The starting design is a nanobody modelled against SsuB, the ATP-binding protein of an aliphatic sulfonate importer. Its binding loops rest on a largely helical surface, while its framework meets the target's N-terminal stretch.

The target sequence is: MKHDTSASPPSSSPDTGRGLLAVRGVSKDYTSVHGETVHALDDVNLTVDEGEIIAIIGPSGCGKSTLLRMIAGLDDDYDGEIAWERPPRPGRDIGFVFQEPALLPWRTVEGNVRLGIEVQKERLDRADERVATLLELVGLSGFAKSFPKELSGGMRQRVAIVRALAYDPRILLMDEPFGALDAITRDRLHDDILRIWEETRKTIVFVTHSVEEAAYLADRVVVMSPRPGRLQAVHQVPLDRDRSPATRELPEFARFVGMLRGELR

The starting nanobody is: QVQLQESGGGLVQAGGSLRLSCAASGTSRILTRAGWYRQAPGKEREFVATINLFDRTNYADSVKGRFTISRDNAKNTVYLQMNSLKPEDTAVYYCAVKVLNPTRDYYWGQGTQVTVSS

Folding the sequences together gives this model.
């Protein structure tokens, strides 16, 4: 039986295009052990809208991860301003996923996801239901009682992602979330991220070294210069938002990836 | 395969209240997003309220403060509590839902008439 798709709901993305935060004139210096000033970031300006996916790419050492940590509130030692449309509650409004998933080895999969809720002041009468739903979202319902050592690297990363989502943050920040994964596992996780985004419409900002990942996942790609990191360019990805494995075969995808590679040289 | 049945509509005097229900059948999957939409005679279908996976709600400005969307996942049922009804709220009210995995499509109900007399 066919689904009734003839009358799609009016756009449920009234929040698309609404500003979530702005990075304004952000610069970061630190002092080396020898007393030298090192300029990590220089006059970075970037806006982030609700519901969009932004990829940050750039050369090694350009400050991508530093910028992400500043947005997360994990590093508050910088000049300039990171202004939110509404001030975030620390540890409540921001989900952060590190390259290493850092799961608690003595907790089950569901116990790790539940930890995201447990550390909040929020009483959640339906916490068990939310954990189960998040695990089903990433295809891990059958592993709820398993421990992290029983999971592949890709499965552990999925657990870390849904742990960060468990308390319903306003934004999900990911620092090279695909970096240690083989190509097939990486592709599966890309599709999981897109599924998560479709179901939750979370604002996502992630850092990656891969121009292909940026082009596949993001609405916009931010290209950073070598140190001191500046915004070199911001590109709208010229692909239908409705990404699938077939998207990687499109001439438009190859052209955009080629352009991004050219900018990084 | 997902079937939606709206109920709870009817005729009510201005200032009154109604509670709409939308029961989903034909799926064991969790409803990840649900909403209410309405269509008055001669007008386009318009957004009323939504509720997402995290129970975050969003409302049209014209109903904010008067209507409350909720759901009961055990019953696969979505509700719209409508208070302080006005003649302008007269419309056919439609439920739309999205289920977990992997379809991007919404399923629509048949609609239930709400008529608010002055």

However plausible they look, all structures and binding effects here are computed, not measured. Numbering runs sequentially along each chain and follows no antibody scheme.

In the binder's CDR2, F54 nestles among target R130, L134, L165, D168, T200 and K202. CDR1 reaches target T133, E198 and E199, and CDR3 lies against target E136 and L137. Each round mutates the parent, meaning the best binder so far, and is judged against it.

Do I30P, D55W, V99P and Y106L together make a better binder, a worse one, or an equivalent one? A better one, by prediction, and it becomes the parent. In CDR2, D55 gives up a salt bridge with target R126, and the tryptophan lies against target R126 and E129, whose long side chains offer a ring some surface to cover. Binder position 30 moves its contact from target T133 to E136, while P99 and L106 only graze the target. No single mutation can be credited.

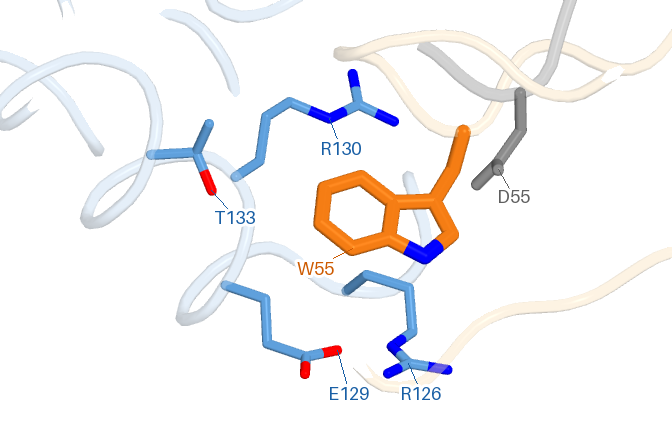
D55W beside target R126, E129, R130 and T133, with the old side chain gray, the new one orange and the target's residues blue. The close-ups each come from a single predicted structure, whose polar contacts are dashed; the discussion ignores those that don't recur across predictions.

Would you expect F54W with L100A to loosen the binder's hold? No, the predicted hold is about the same, and the parent stays. The larger ring keeps most of F54's neighbours, though the pose shifts and its backbone hydrogen bond moves from target R130 to R123. In CDR3, alanine retains target E136 but no longer reaches L137 or E199.

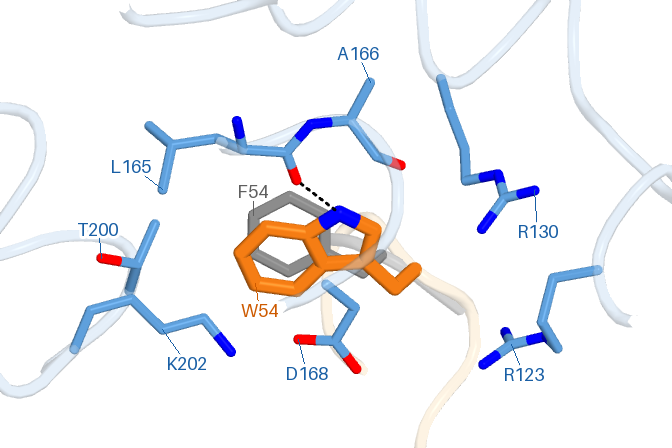
F54W among target R123, R130, L165, D168, T200 and K202.

Could you say whether S28T with P102E is a favourable change? Yes, it is predicted to be highly favourable, and both mutations carry forward. Binder position 28 makes no lasting contact before or after, and E102 in CDR3 merely brushes target E199. Nearby, binder K98 switches its salt bridge from target E199 to E198, and binder N101 settles against target L137. Removing proline may let the loop rearrange, but the direct contacts do not explain so large a gain.

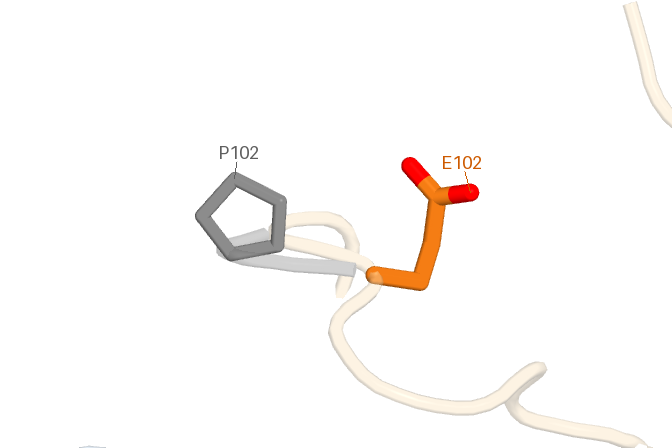
P102E, with the old binder laid onto the new pose.

Does R33F with R104Y weaken the interaction? Yes, the modelled interaction weakens, so the parent is kept. R33 in CDR1 forms a salt bridge with target E198, whereas phenylalanine only skims target S12. Binder position 104 loses just a glancing touch on target H3. The missing charge pair is the likelier cause, although this round cannot separate the mutations.

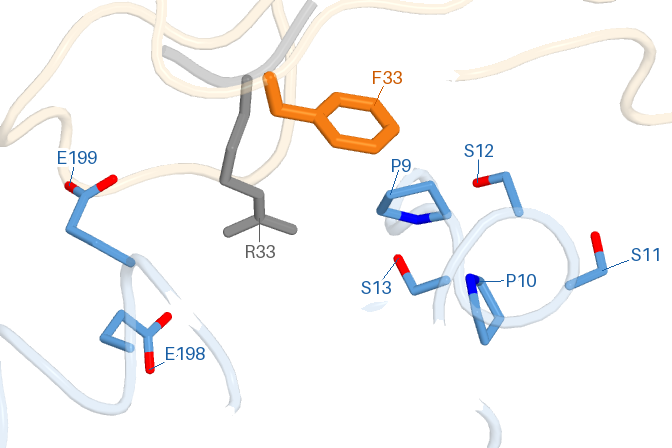
R33F near target S12, E198 and E199.

Does N52K strengthen the binder's grip? No, predicted binding gets much weaker, and the mutation is dropped. N52 in CDR2 rests against target S12, while lysine finds no stable partner. Binder F54 also loses its backbone hydrogen bond to target R130, suggesting that a long, positive side chain here disturbs the loop's seating.

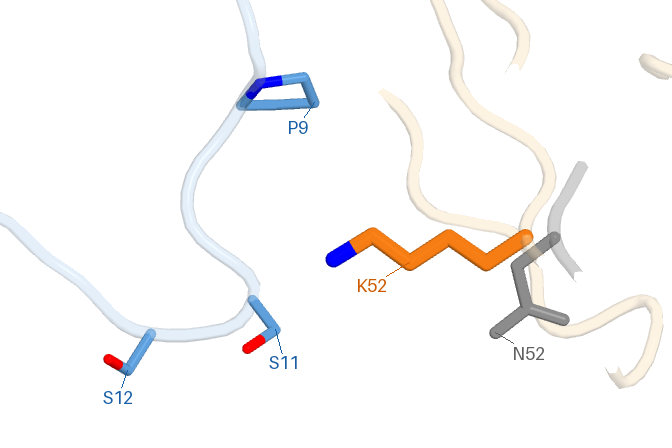
N52K near target P9, S11 and S12.

How would you rate L53T: better, worse, or equivalent? Far worse, as computed, so leucine stays. This CDR2 residue trades packing against target T133 for a hydrogen bond to the backbone of target E199. The site seems to need nonpolar bulk more than an extra polar bond.

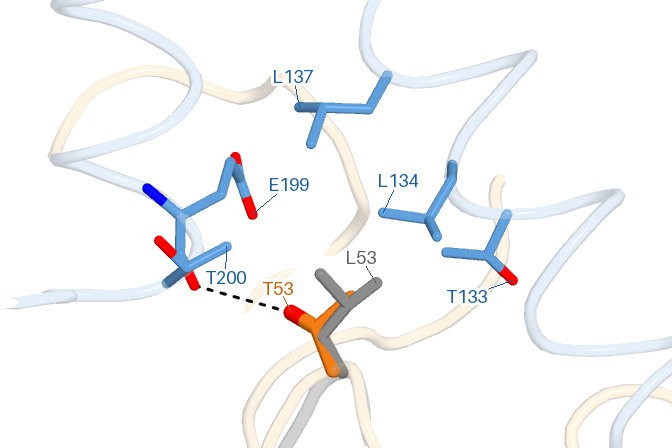
L53T among target T133, L134, L137, E199 and T200.

Would you expect T28S, W55D, N101L and D105P to loosen the hold? Yes, it loosens in the model, and the parent remains. In CDR3, leucine keeps N101's packing against target L137 and R195, but cannot reproduce its hydrogen bonds to R195 and the backbone of target E136 and L137. Binder position 55 exchanges ring packing for its earlier salt bridge, and positions 28 and 105 have no consistent contact. The lost hydrogen bonds may contribute, though they are not tested alone.

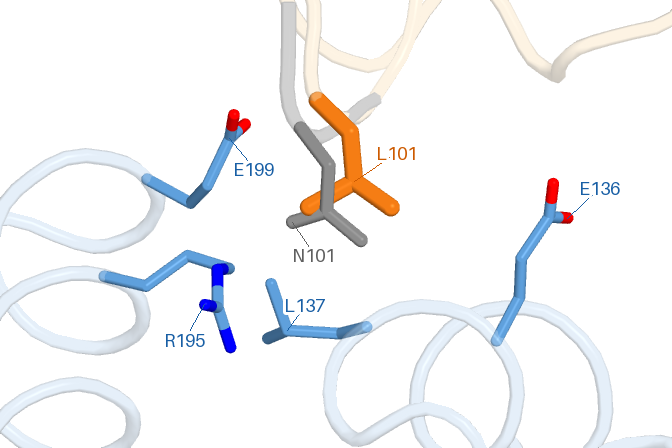
N101L beside target E136, L137, R195 and E199.

Is N52D with W55D a favourable change for binding? It is predicted to be neutral, and neither mutation is kept. Binder D52 loses touch with target S12, D55 pairs with target R126, and the pose shifts. Since lysine at 52 also loses S12, that contact alone probably does not explain lysine's large penalty.

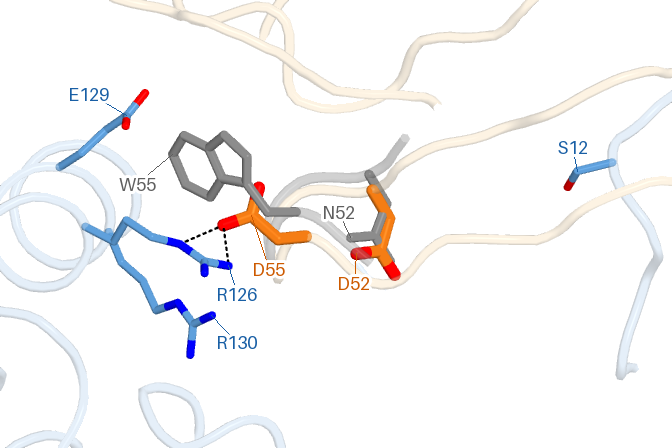
W55D and N52D with target S12, R126, E129 and R130.

Does F54R with R56T weaken the interaction? Yes, the prediction is far worse, and the parent stands. The variant cannot be placed reliably, so its contacts are unknown. In the parent, F54 sits against target D168, T200 and K202, and R56 forms a salt bridge with D168. Putting a positive charge near target R130 and K202 while removing that bridge plausibly unseats CDR2.

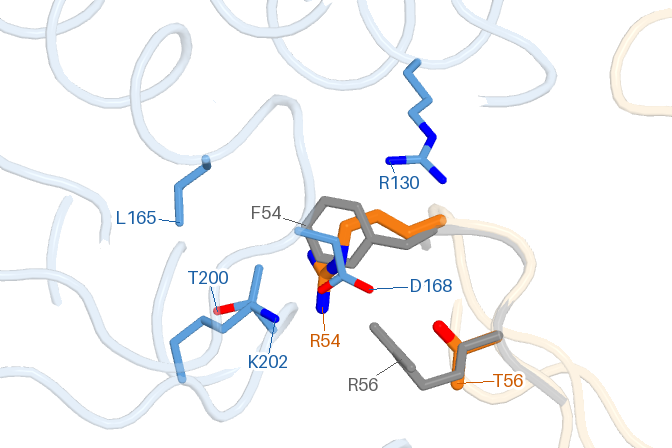
F54R and R56T laid onto the parent's pose, with target R130, L165, D168, T200 and K202.

Does R33Y with A34L strengthen the hold? No, computed binding falls sharply, and both are discarded. Tyrosine loses R33's salt bridge with target E198 and gains nothing lasting, echoing phenylalanine there. Binder position 34 has no regular target contact in either form, so any harm from leucine is presumably indirect.

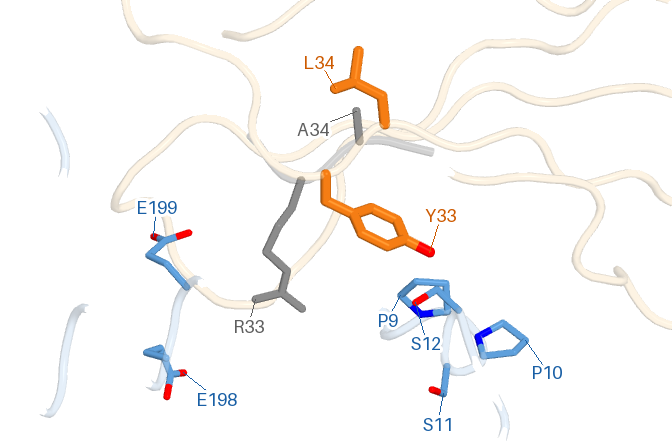
R33Y and A34L near target P9, P10, S12, E198 and E199.

Is the binder better, worse, or equivalent with T32G and R56H? Much worse, by prediction, leaving the parent in place. Glycine removes T32's hydrogen bond to target E199, and histidine turns R56's salt bridge with target D168 into a hydrogen bond. The pose moves, and binder F54 loses its backbone bond to target R130. Either mutation could be responsible.

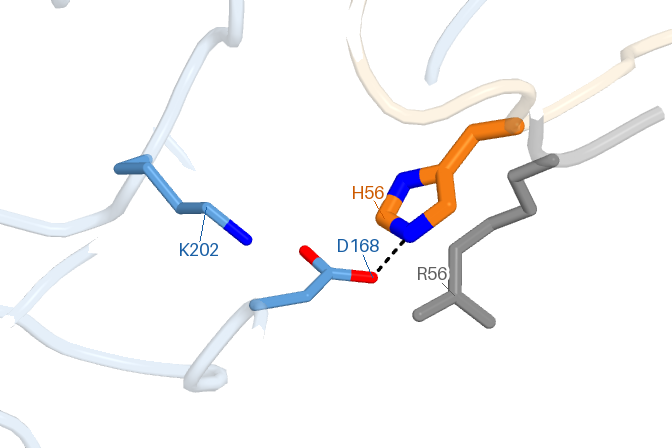
R56H beside target D168 and K202.

Would you expect R33V with W55Q to loosen the grip? Yes, the predicted grip is far looser, and neither is retained. No trustworthy pose emerges to show the new contacts. The mutations remove both the charge that pairs with target E198 and the ring that covers target R126, E129 and R130, which may be too much to lose together.

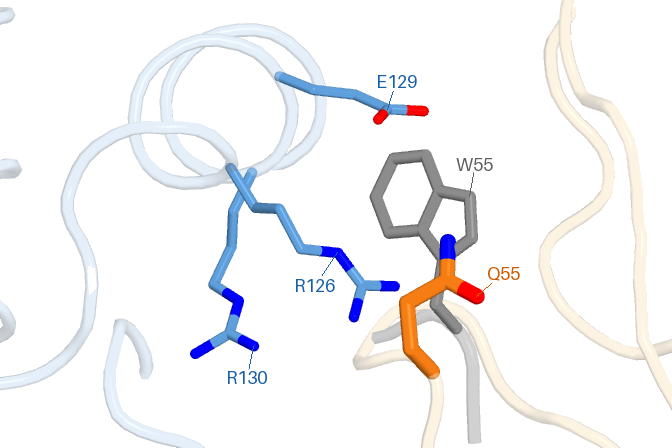
W55Q with target R126, E129 and R130.

Could you say whether L53I favours binding? Yes, it is favourable in the model, and this design becomes the parent. Leucine leans on target T133, while isoleucine also reaches target E199 and T200. Isoleucine branches near the backbone, as threonine does, but remains nonpolar, so the gain probably comes from better-fitting hydrophobic bulk.

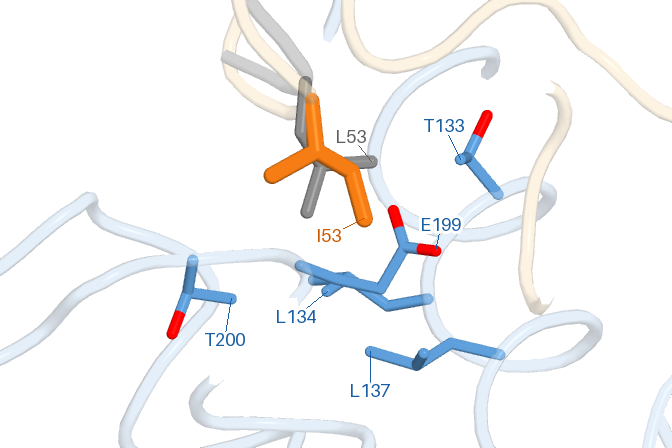
L53I among target T133, L134, L137, E199 and T200.

Do P30I, I53L, W55D and N101Y weaken the interaction? Yes, the predicted weakening is large, so the parent is unchanged. The reversions undo parts of earlier gains: binder L53 loses target E199, and D55 loses target E129. Binder Y101 still hydrogen-bonds to target R195, but its backbone bond to E199 is gone. The loss cannot be assigned to any one change.

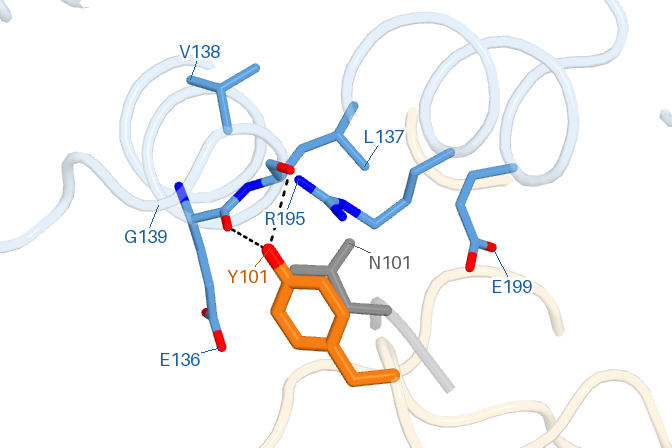
N101Y in the combined variant, beside target E136, L137, R195 and E199.

Does N101Y alone strengthen the hold? No, modelled binding gets weaker, and asparagine stays. Tyrosine still lies against target L137 and R195 and bonds to the target backbone at E136 and L137, but the hydrogen bonds to target R195 and E199 disappear. Neither leucine nor tyrosine reproduces asparagine's whole network, which suggests that a compact amide suits this site.

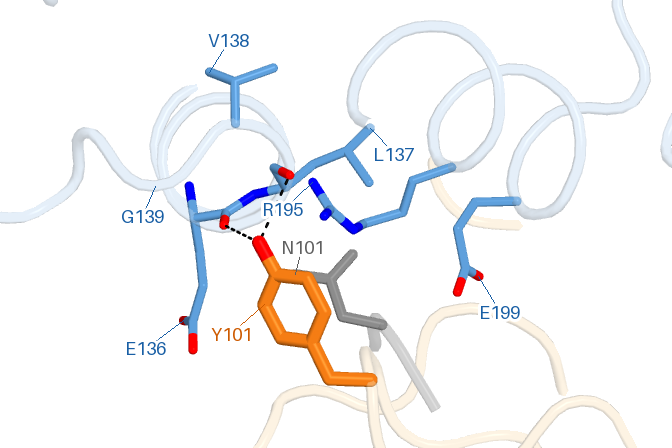
N101Y alone, beside target E136, L137, R195 and E199.

The best design overall is the one from the L53I round, carrying S28T, I30P, L53I, D55W, V99P, P102E and Y106L. It is predicted to bind far better than the start, with moderate confidence in its modelled interface.

Its sequence is: QVQLQESGGGLVQAGGSLRLSCAASGTTRPLTRAGWYRQAPGKEREFVATINIFWRTNYADSVKGRFTISRDNAKNTVYLQMNSLKPEDTAVYYCAVKPLNETRDLYWGQGTQVTVSS

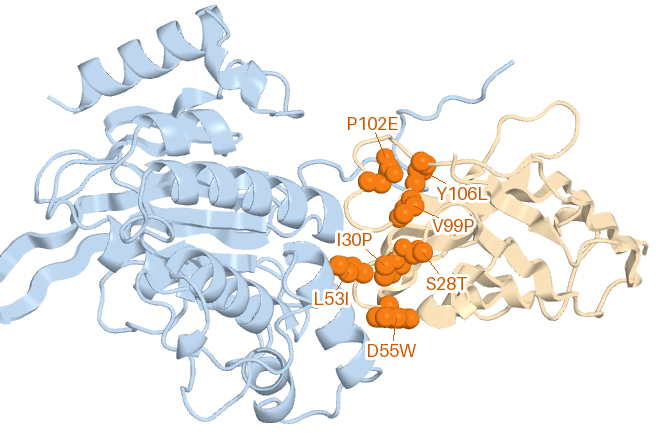
The whole final complex, with the target pale blue, the binder pale orange and side chains that differ from the start as orange spheres.

Against this target, the predictions favour a CDR2 with nonpolar and aromatic side chains: isoleucine at 53 against target T133, E199 and T200, and a ring at 54 among target R130, L165 and K202. Tryptophan at 55 suits target R126 and E129, although aspartate is tolerated alongside N52D. Around these, the favoured designs meet the target's acids with positive or polar partners: binder R56 for D168, R33 and K98 for E198, and T32 for E199. In CDR3 they keep asparagine at 101 for target L137 and R195, and carry E102, whose benefit is seen only together with T28.

The predictions argue directly against lysine at binder position 52, threonine at 53 and tyrosine at 101. From combined mutations, and so less certainly, they also discourage replacing R33 or R56, putting glycine at 32, or putting arginine at 54.